Nanobody replacements against UPF0102 protein AN396_10760

Target, UPF0102 protein AN396_10760 from unclassified Candidatus Epulonipiscium: MQERKTSVEIGKYYEDVAAQFLIDKGYTILKRNYRKKYEGEIDIICQRDDNIVFVEVKYRKSVRYGFPREFITYKKQNRIITVSKYYMMEEYNYDAVYTYDVIEICNDNINHIENAFFGG

Starting nanobody binder, numbered sequentially rather than by an antibody scheme: QVQLVESGGGLVQAGGSLRLSCAASGSITNILEMGWYRQAPGKQRELVAAILLRSIIKYADSVKGRFTISRDNAKNTVYLQMNSLKPGDTAVYYCNLYQLDGDDGYSYWGQGTQVTVSS

The two are predicted to dock like this:
């Protein structure tokens, strides 16, 4: 019995990989696919110690020019920052420390880039 | 095409053990996941255990500490050691293989093997 997977379903798989990777490193997953209509979506919101971490998951089929990682565009960064502020207001009334991470997956390699960008 | 051959199911008393095996053959390309799902009558199919990207292991909460998934990469075979079985573990267990073939992802399922745990 065979099922073809859409690009959305493939992306979901890599988000699941990233979530389990974070759990294995000692993070607690707080929310997945947190969305604000018209503003954007955050793939994973997690916590380690007192730090709230907003995580963007990226995957690539191959390494380009020997570099395994790509930076997130400023447009995408601003969307994540905007949505994260809704989350921090709703859940913590801005009374918590938070950072922004990227998990990059290329083939079998997982690269966790802590503090990949700053929200201001 | 990929074929999955499951074995190891059966009837067992509560507290007992079973070991499931699933051998994959055919057009094996870039395996993303191999694992086990189960479905009890009237319920949706649920994850039991999976190996992601060859090394990341995920378990359902209900089986943690009792079940162990492992894989023999040379044989493209995945195993599920099920210990301390409970009547609530009764279900048809399905082997799953998820792989990339180019840009496309394909998920394959075995025929299922019945596990019945009597009290």

All structures and binding changes were computed predictions, not laboratory measurements.

1. The first trial changed the binder's D to S at position 103 and S to D at position 107, and predicted binding was much weaker. In CDR3, D103 had formed a salt bridge with target K61, and S107 a backbone hydrogen bond with target E3. The variant could not be placed reliably, so repulsion between D107 and E3 remained only a possibility.

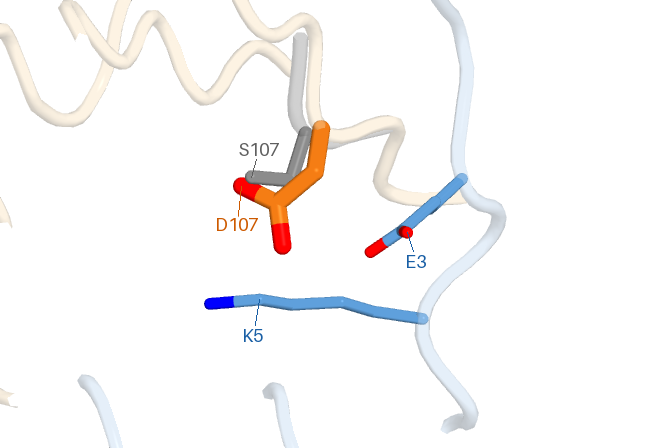
S to D at position 107 beside target E3 and K5, with the old side chain gray, the new one orange and target residues blue. Dashes in these pictures mark polar contacts in a single prediction; the text follows the consensus of the predictions, so the two can differ.

2. With I to L at position 56 and G to R at position 105, computed binding went down sharply. Binder I56 had rested against target Q20 and I110, while G105 paired backbones with target K5. No dependable complex emerged, though arginine may have been unfavorable near that lysine.

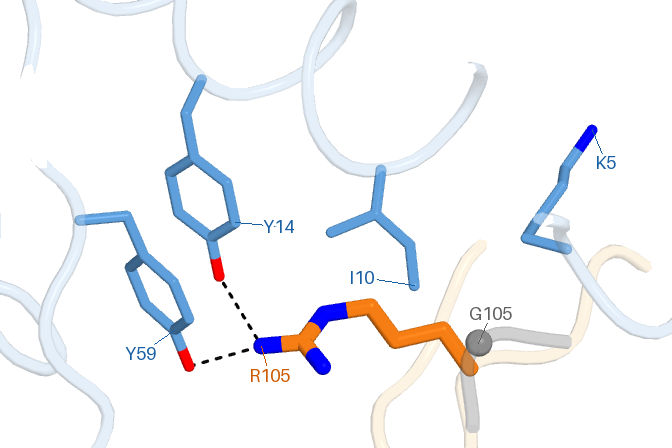
G to R at position 105 among target K5, I10, Y14 and Y59.

3. The replacements L to Q at position 32 and Y to H at position 106 had a strongly negative predicted effect. Binder Q32 kept the contacts with target Y13 and hydrogen-bonded to Y14, while binder H106 exchanged packing against target Q2 for a hydrogen bond. The new polar bonds apparently did not compensate for the lost nonpolar surface.

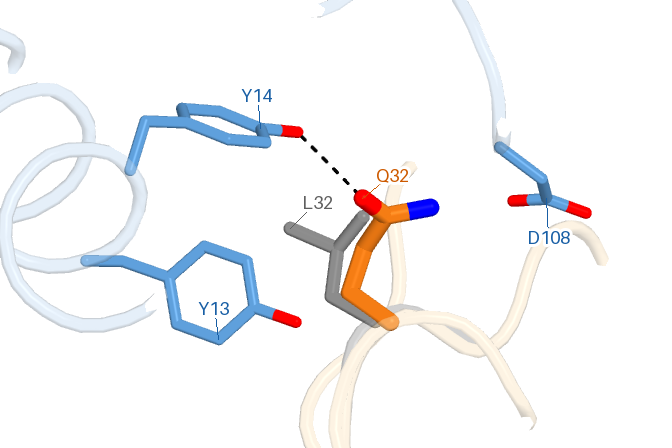
L to Q at position 32 near target Y13, Y14 and D108.

4. Changing Y to V at position 98 and G to E at position 105 made predicted binding far weaker. Binder Y98 had lain against target K5 and Y13, and G105 had bonded to the K5 backbone. The variant's placement was too uncertain to reveal a cause.

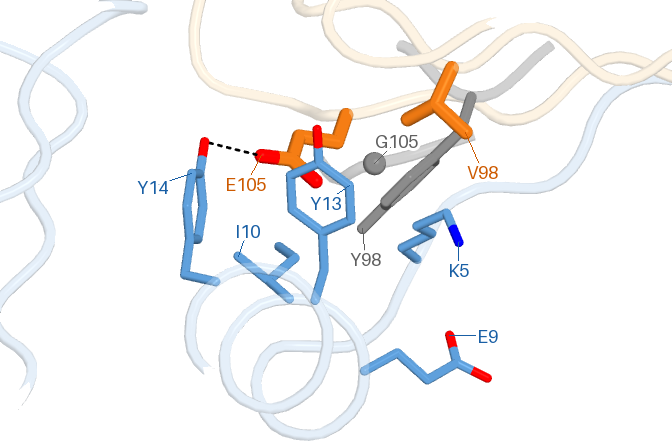
Y to V at position 98 and G to E at position 105, with target K5, E9, I10, Y13 and Y14.

5. After R to K at position 54 and G to Y at position 105, computed binding went up. Binder K54 preserved the salt bridge to target D108. Y105 kept the backbone bond, nestled among target K5, I10, Y14 and K61, and hydrogen-bonded to Y14. Filling this space probably outweighed the loss of binder D103's salt bridge. This variant became the parent sequence.

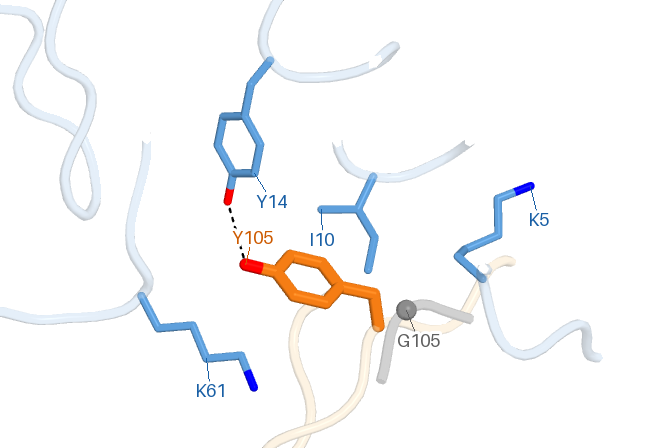
G to Y at position 105 among target K5, I10, Y14 and K61.

6. For Y to R at position 106 with S to D at position 107, the predicted effect was strongly negative. Binder R106 put a positive charge beside target R4, where tyrosine had packed. D107 gained a salt bridge to target K5 but lay near the acidic E3. Repulsion at either site was a plausible cause.

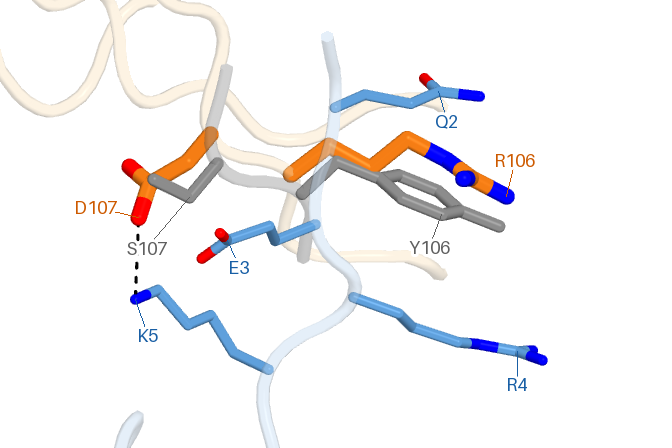
Y to R at position 106 and S to D at position 107, along target Q2 through K5.

7. Combining N to R at position 30 with Y to L at position 98 gave stronger predicted binding. Binder N30 had lacked a steady partner, whereas R30 hydrogen-bonded to target N107 and formed a salt bridge with D108. L98 stayed against target Y13 and traded K5 for I10, a good hydrophobic match. Both replacements entered the parent sequence.

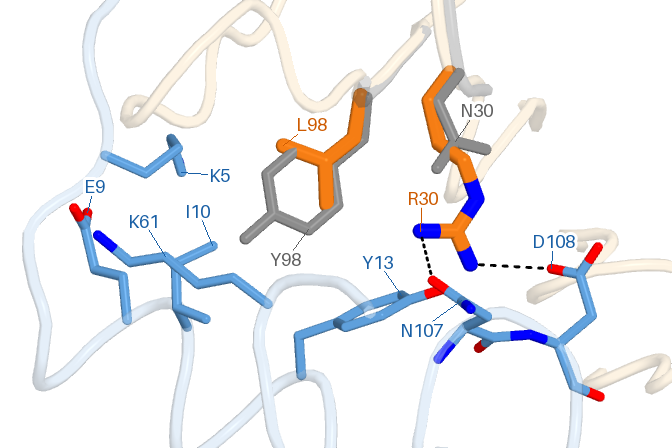
N to R at position 30 and Y to L at position 98, with target K5, I10, Y13, N107 and D108.

8. The pair L to F at position 52 and I to M at position 57 left computed binding about level. Binder F52 added target D16 to its contacts with Y13 and V17, without evident benefit. Position 57 still only grazed target Q20. Neither replacement was kept.

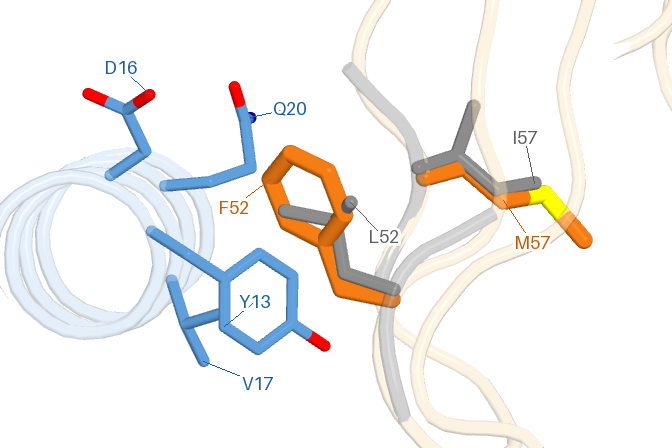
L to F at position 52 and I to M at position 57, with target Y13, D16, V17 and Q20.

9. With L to Q at position 53 and Y to F at position 105, predicted binding was much weaker. Binder Q53 gained hydrogen bonds but lost leucine's packing against target D108 and I110. F105 packed as before but lacked the hydroxyl that had bonded to target Y14. Either loss could have contributed.

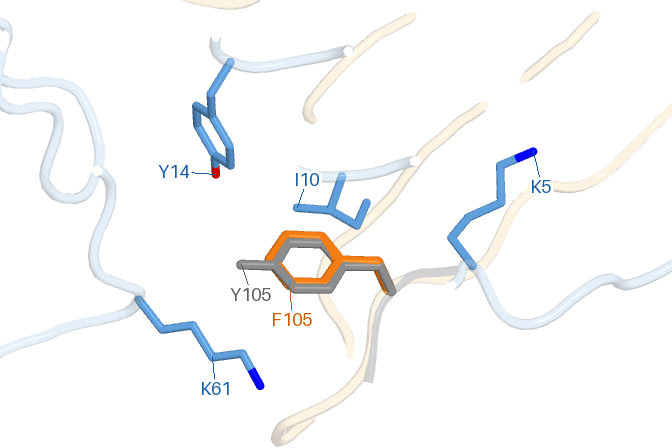
Y to F at position 105 among target K5, I10, Y14 and K61.

10. Changing E to R at position 33 and L to G at position 100 had an essentially neutral predicted effect. Binder position 33 remained marginal to target Y13. Glycine gave up leucine's contact with target K61, perhaps offset by binder D103 regaining its salt bridge there. The parent sequence was retained.

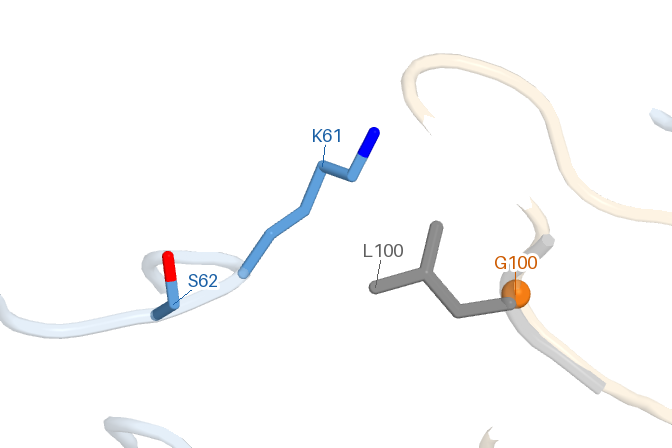
L to G at position 100 near target K61 and S62.

11. Following L to R at position 53 and S to N at position 107, computed binding went down steeply. Binder L53 had covered target V17 and I110, and S107 had lain along target E3 and K5. The hydrophobic patch may have suited arginine poorly, but no reliable arrangement was available to show this.

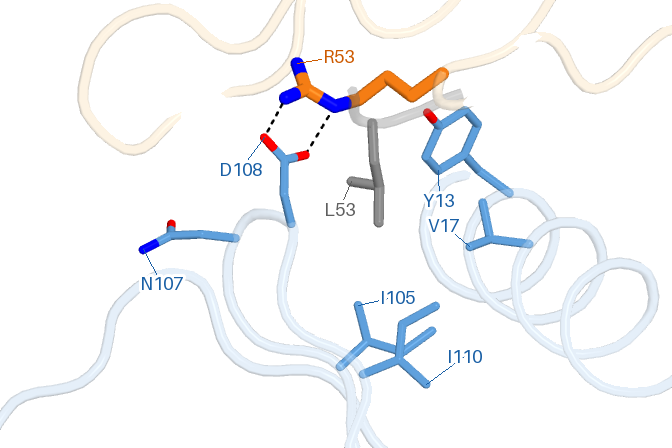
L to R at position 53 near target Y13, V17, D108 and I110.

12. The replacements L to F at position 32 and L to Y at position 100 made predicted binding far weaker. Binder F32 reached target Y14 as well as Y13, but Y100 largely lost contact with target K61. Binder R30, L98 and D103 also lost interactions, suggesting that the added bulk disturbed the fit.

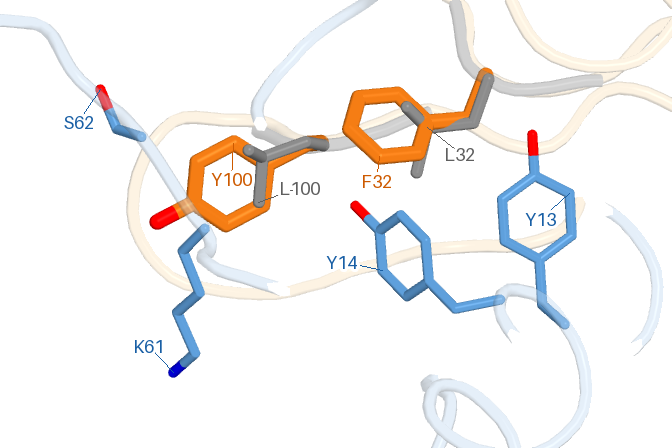
L to F at position 32 and L to Y at position 100, with target Y13, Y14, K61 and S62.

13. For I to F at position 56 and L to Y at position 98, the predicted effect was negative. Binder F56 additionally reached target V17, but its neighbors L53 and K58 lost their respective contacts with target I110 and Q20, possibly through crowding. Y98 returned to target K5 at the expense of I10.

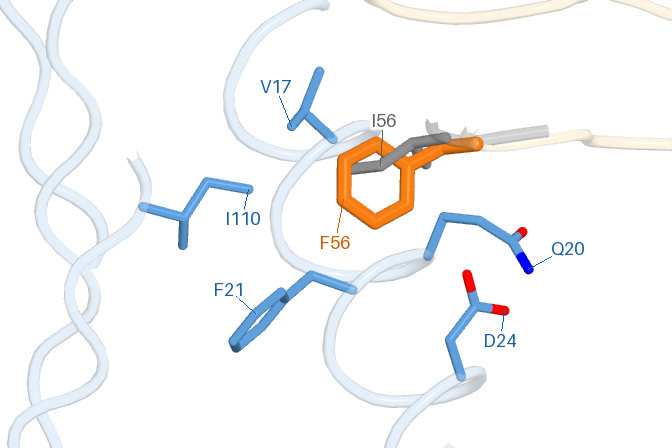
I to F at position 56 near target V17, Q20, F21 and I110.

14. With E to K at position 33 and D to N at position 104, predicted binding was stronger. Binder N104 hydrogen-bonded to target R4, which aspartate had only brushed in the parent sequence, and binder L52 gained contact with target D16. K33 remained peripheral to target Y13, so its contacts explained little. This variant became the parent sequence.

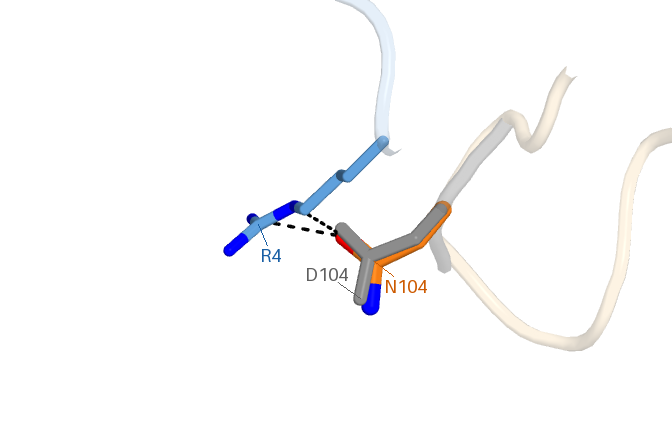
D to N at position 104 beside target R4.

15. Pairing L to R at position 52 with Y to F at position 105 sent computed binding down sharply. Binder L52 had sat against target Y13, D16 and V17, and Y105 against target K5, I10, Y14 and K61. With no trustworthy placement, the effects of the added charge and missing hydroxyl could not be separated.

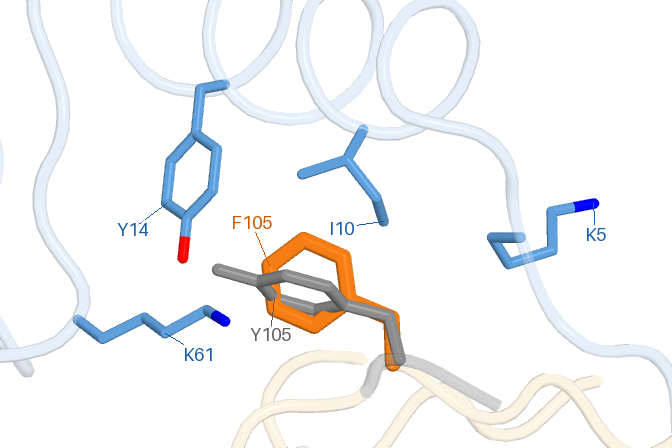
Y to F at position 105, overlaid on the parent's pose, with target K5, I10, Y14 and K61.

16. After R to N at position 30 and I to E at position 57, predicted binding was about the same. Binder N30 lost arginine's bonds to target N107 and D108, while E57 stayed at the fringe of target Q20. This hinted that L98 had mattered more than R30 in trial 7. Neither replacement was kept.

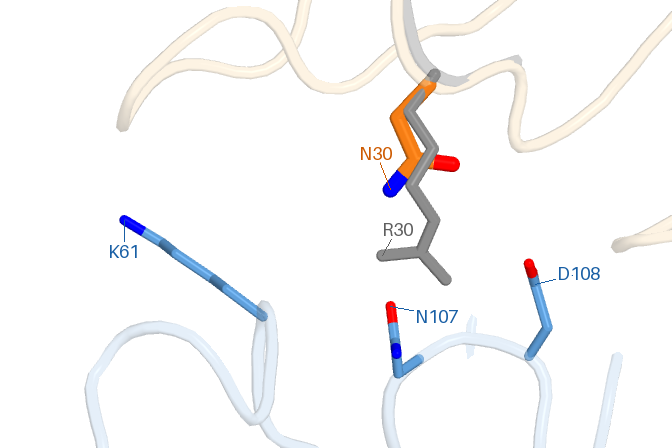
R to N at position 30 near target K61, N107 and D108.

17. Changing R to S at position 30 and L to Y at position 98 gave weaker predicted binding. Binder S30 no longer reached target N107 or D108, and Y98 again exchanged target I10 for K5. Because losing arginine had been tolerated in trial 16, position 98 was the likelier cause.

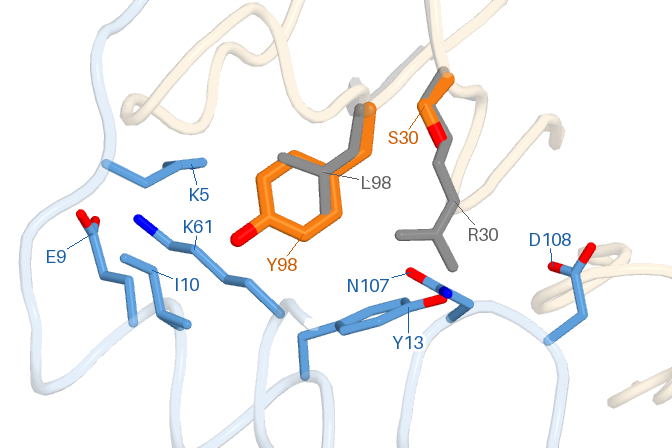
R to S at position 30 and L to Y at position 98, with target K5, I10, Y13, N107 and D108.

18. With L to E at position 98 and Y to S at position 108, computed binding went down. Binder E98 formed a salt bridge with target K5 but left I10 and Y13. S108 lost tyrosine's hydrogen bond and packing with target Q2. The new charge pair apparently could not cover these losses.

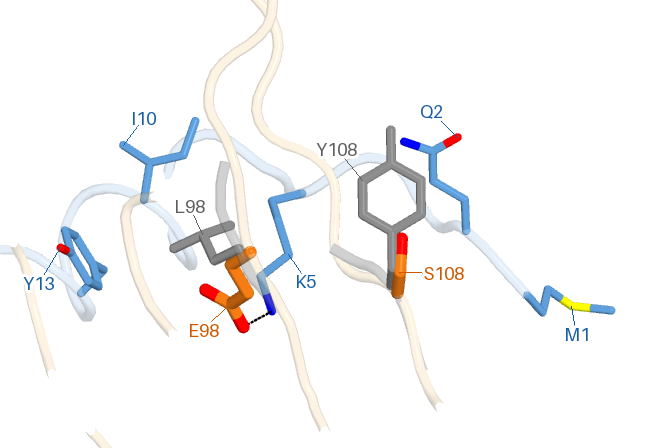
L to E at position 98 and Y to S at position 108, with target M1, Q2, K5, I10 and Y13.

The best design came from trial 14 and carried R30, K33, K54, L98, N104 and Y105. Its complex was modelled with confidence, and its predicted binding was far stronger than that of the starting nanobody.

Final sequence: QVQLVESGGGLVQAGGSLRLSCAASGSITRILKMGWYRQAPGKQRELVAAILLKSIIKYADSVKGRFTISRDNAKNTVYLQMNSLKPGDTAVYYCNLLQLDGDNYYSYWGQGTQVTVSS

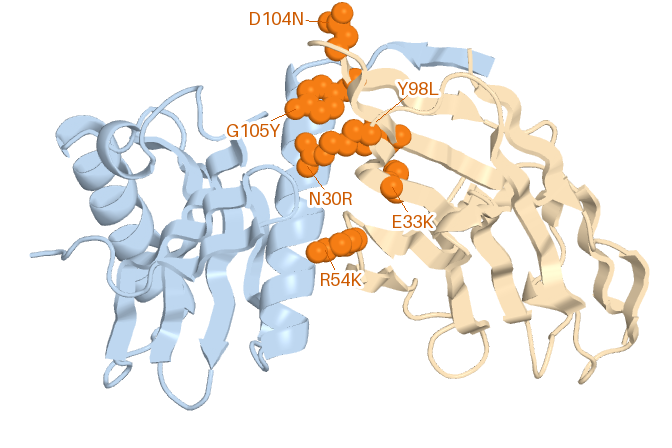
The final complex, with the target pale blue, the binder pale orange and side chains that differ from the start as orange spheres.

Because replacements came in pairs, preferences at single positions were inferred. The predictions favored a binder that covered target I10, Y13 and Y14 with tyrosine at position 105 and leucines at 32 and 98. They also favored hydrophobic side chains at binder positions 52, 53 and 56, around target V17, Q20 and I110. Binder positions 105, 107 and 109 paired backbones with the target's N-terminal segment, supported by tyrosines at 106 and 108 and asparagine at 104. Basic residues at binder positions 30 and 54 complemented target D108, although R30 appeared dispensable, and positions 33 and 57 tolerated varied chemistry.

The predictions disfavored variants with polar or charged replacements for the binder's leucines at 32, 52, 53 and 98, or aromatic rings at 32, 56 and 98. They likewise disfavored phenylalanine or a charge at 105, and side chains at 106 and 107 that matched the charge of target R4 and E3. Extra hydrogen bonds or salt bridges did not rescue predicted binding when hydrophobic packing was given up to make them.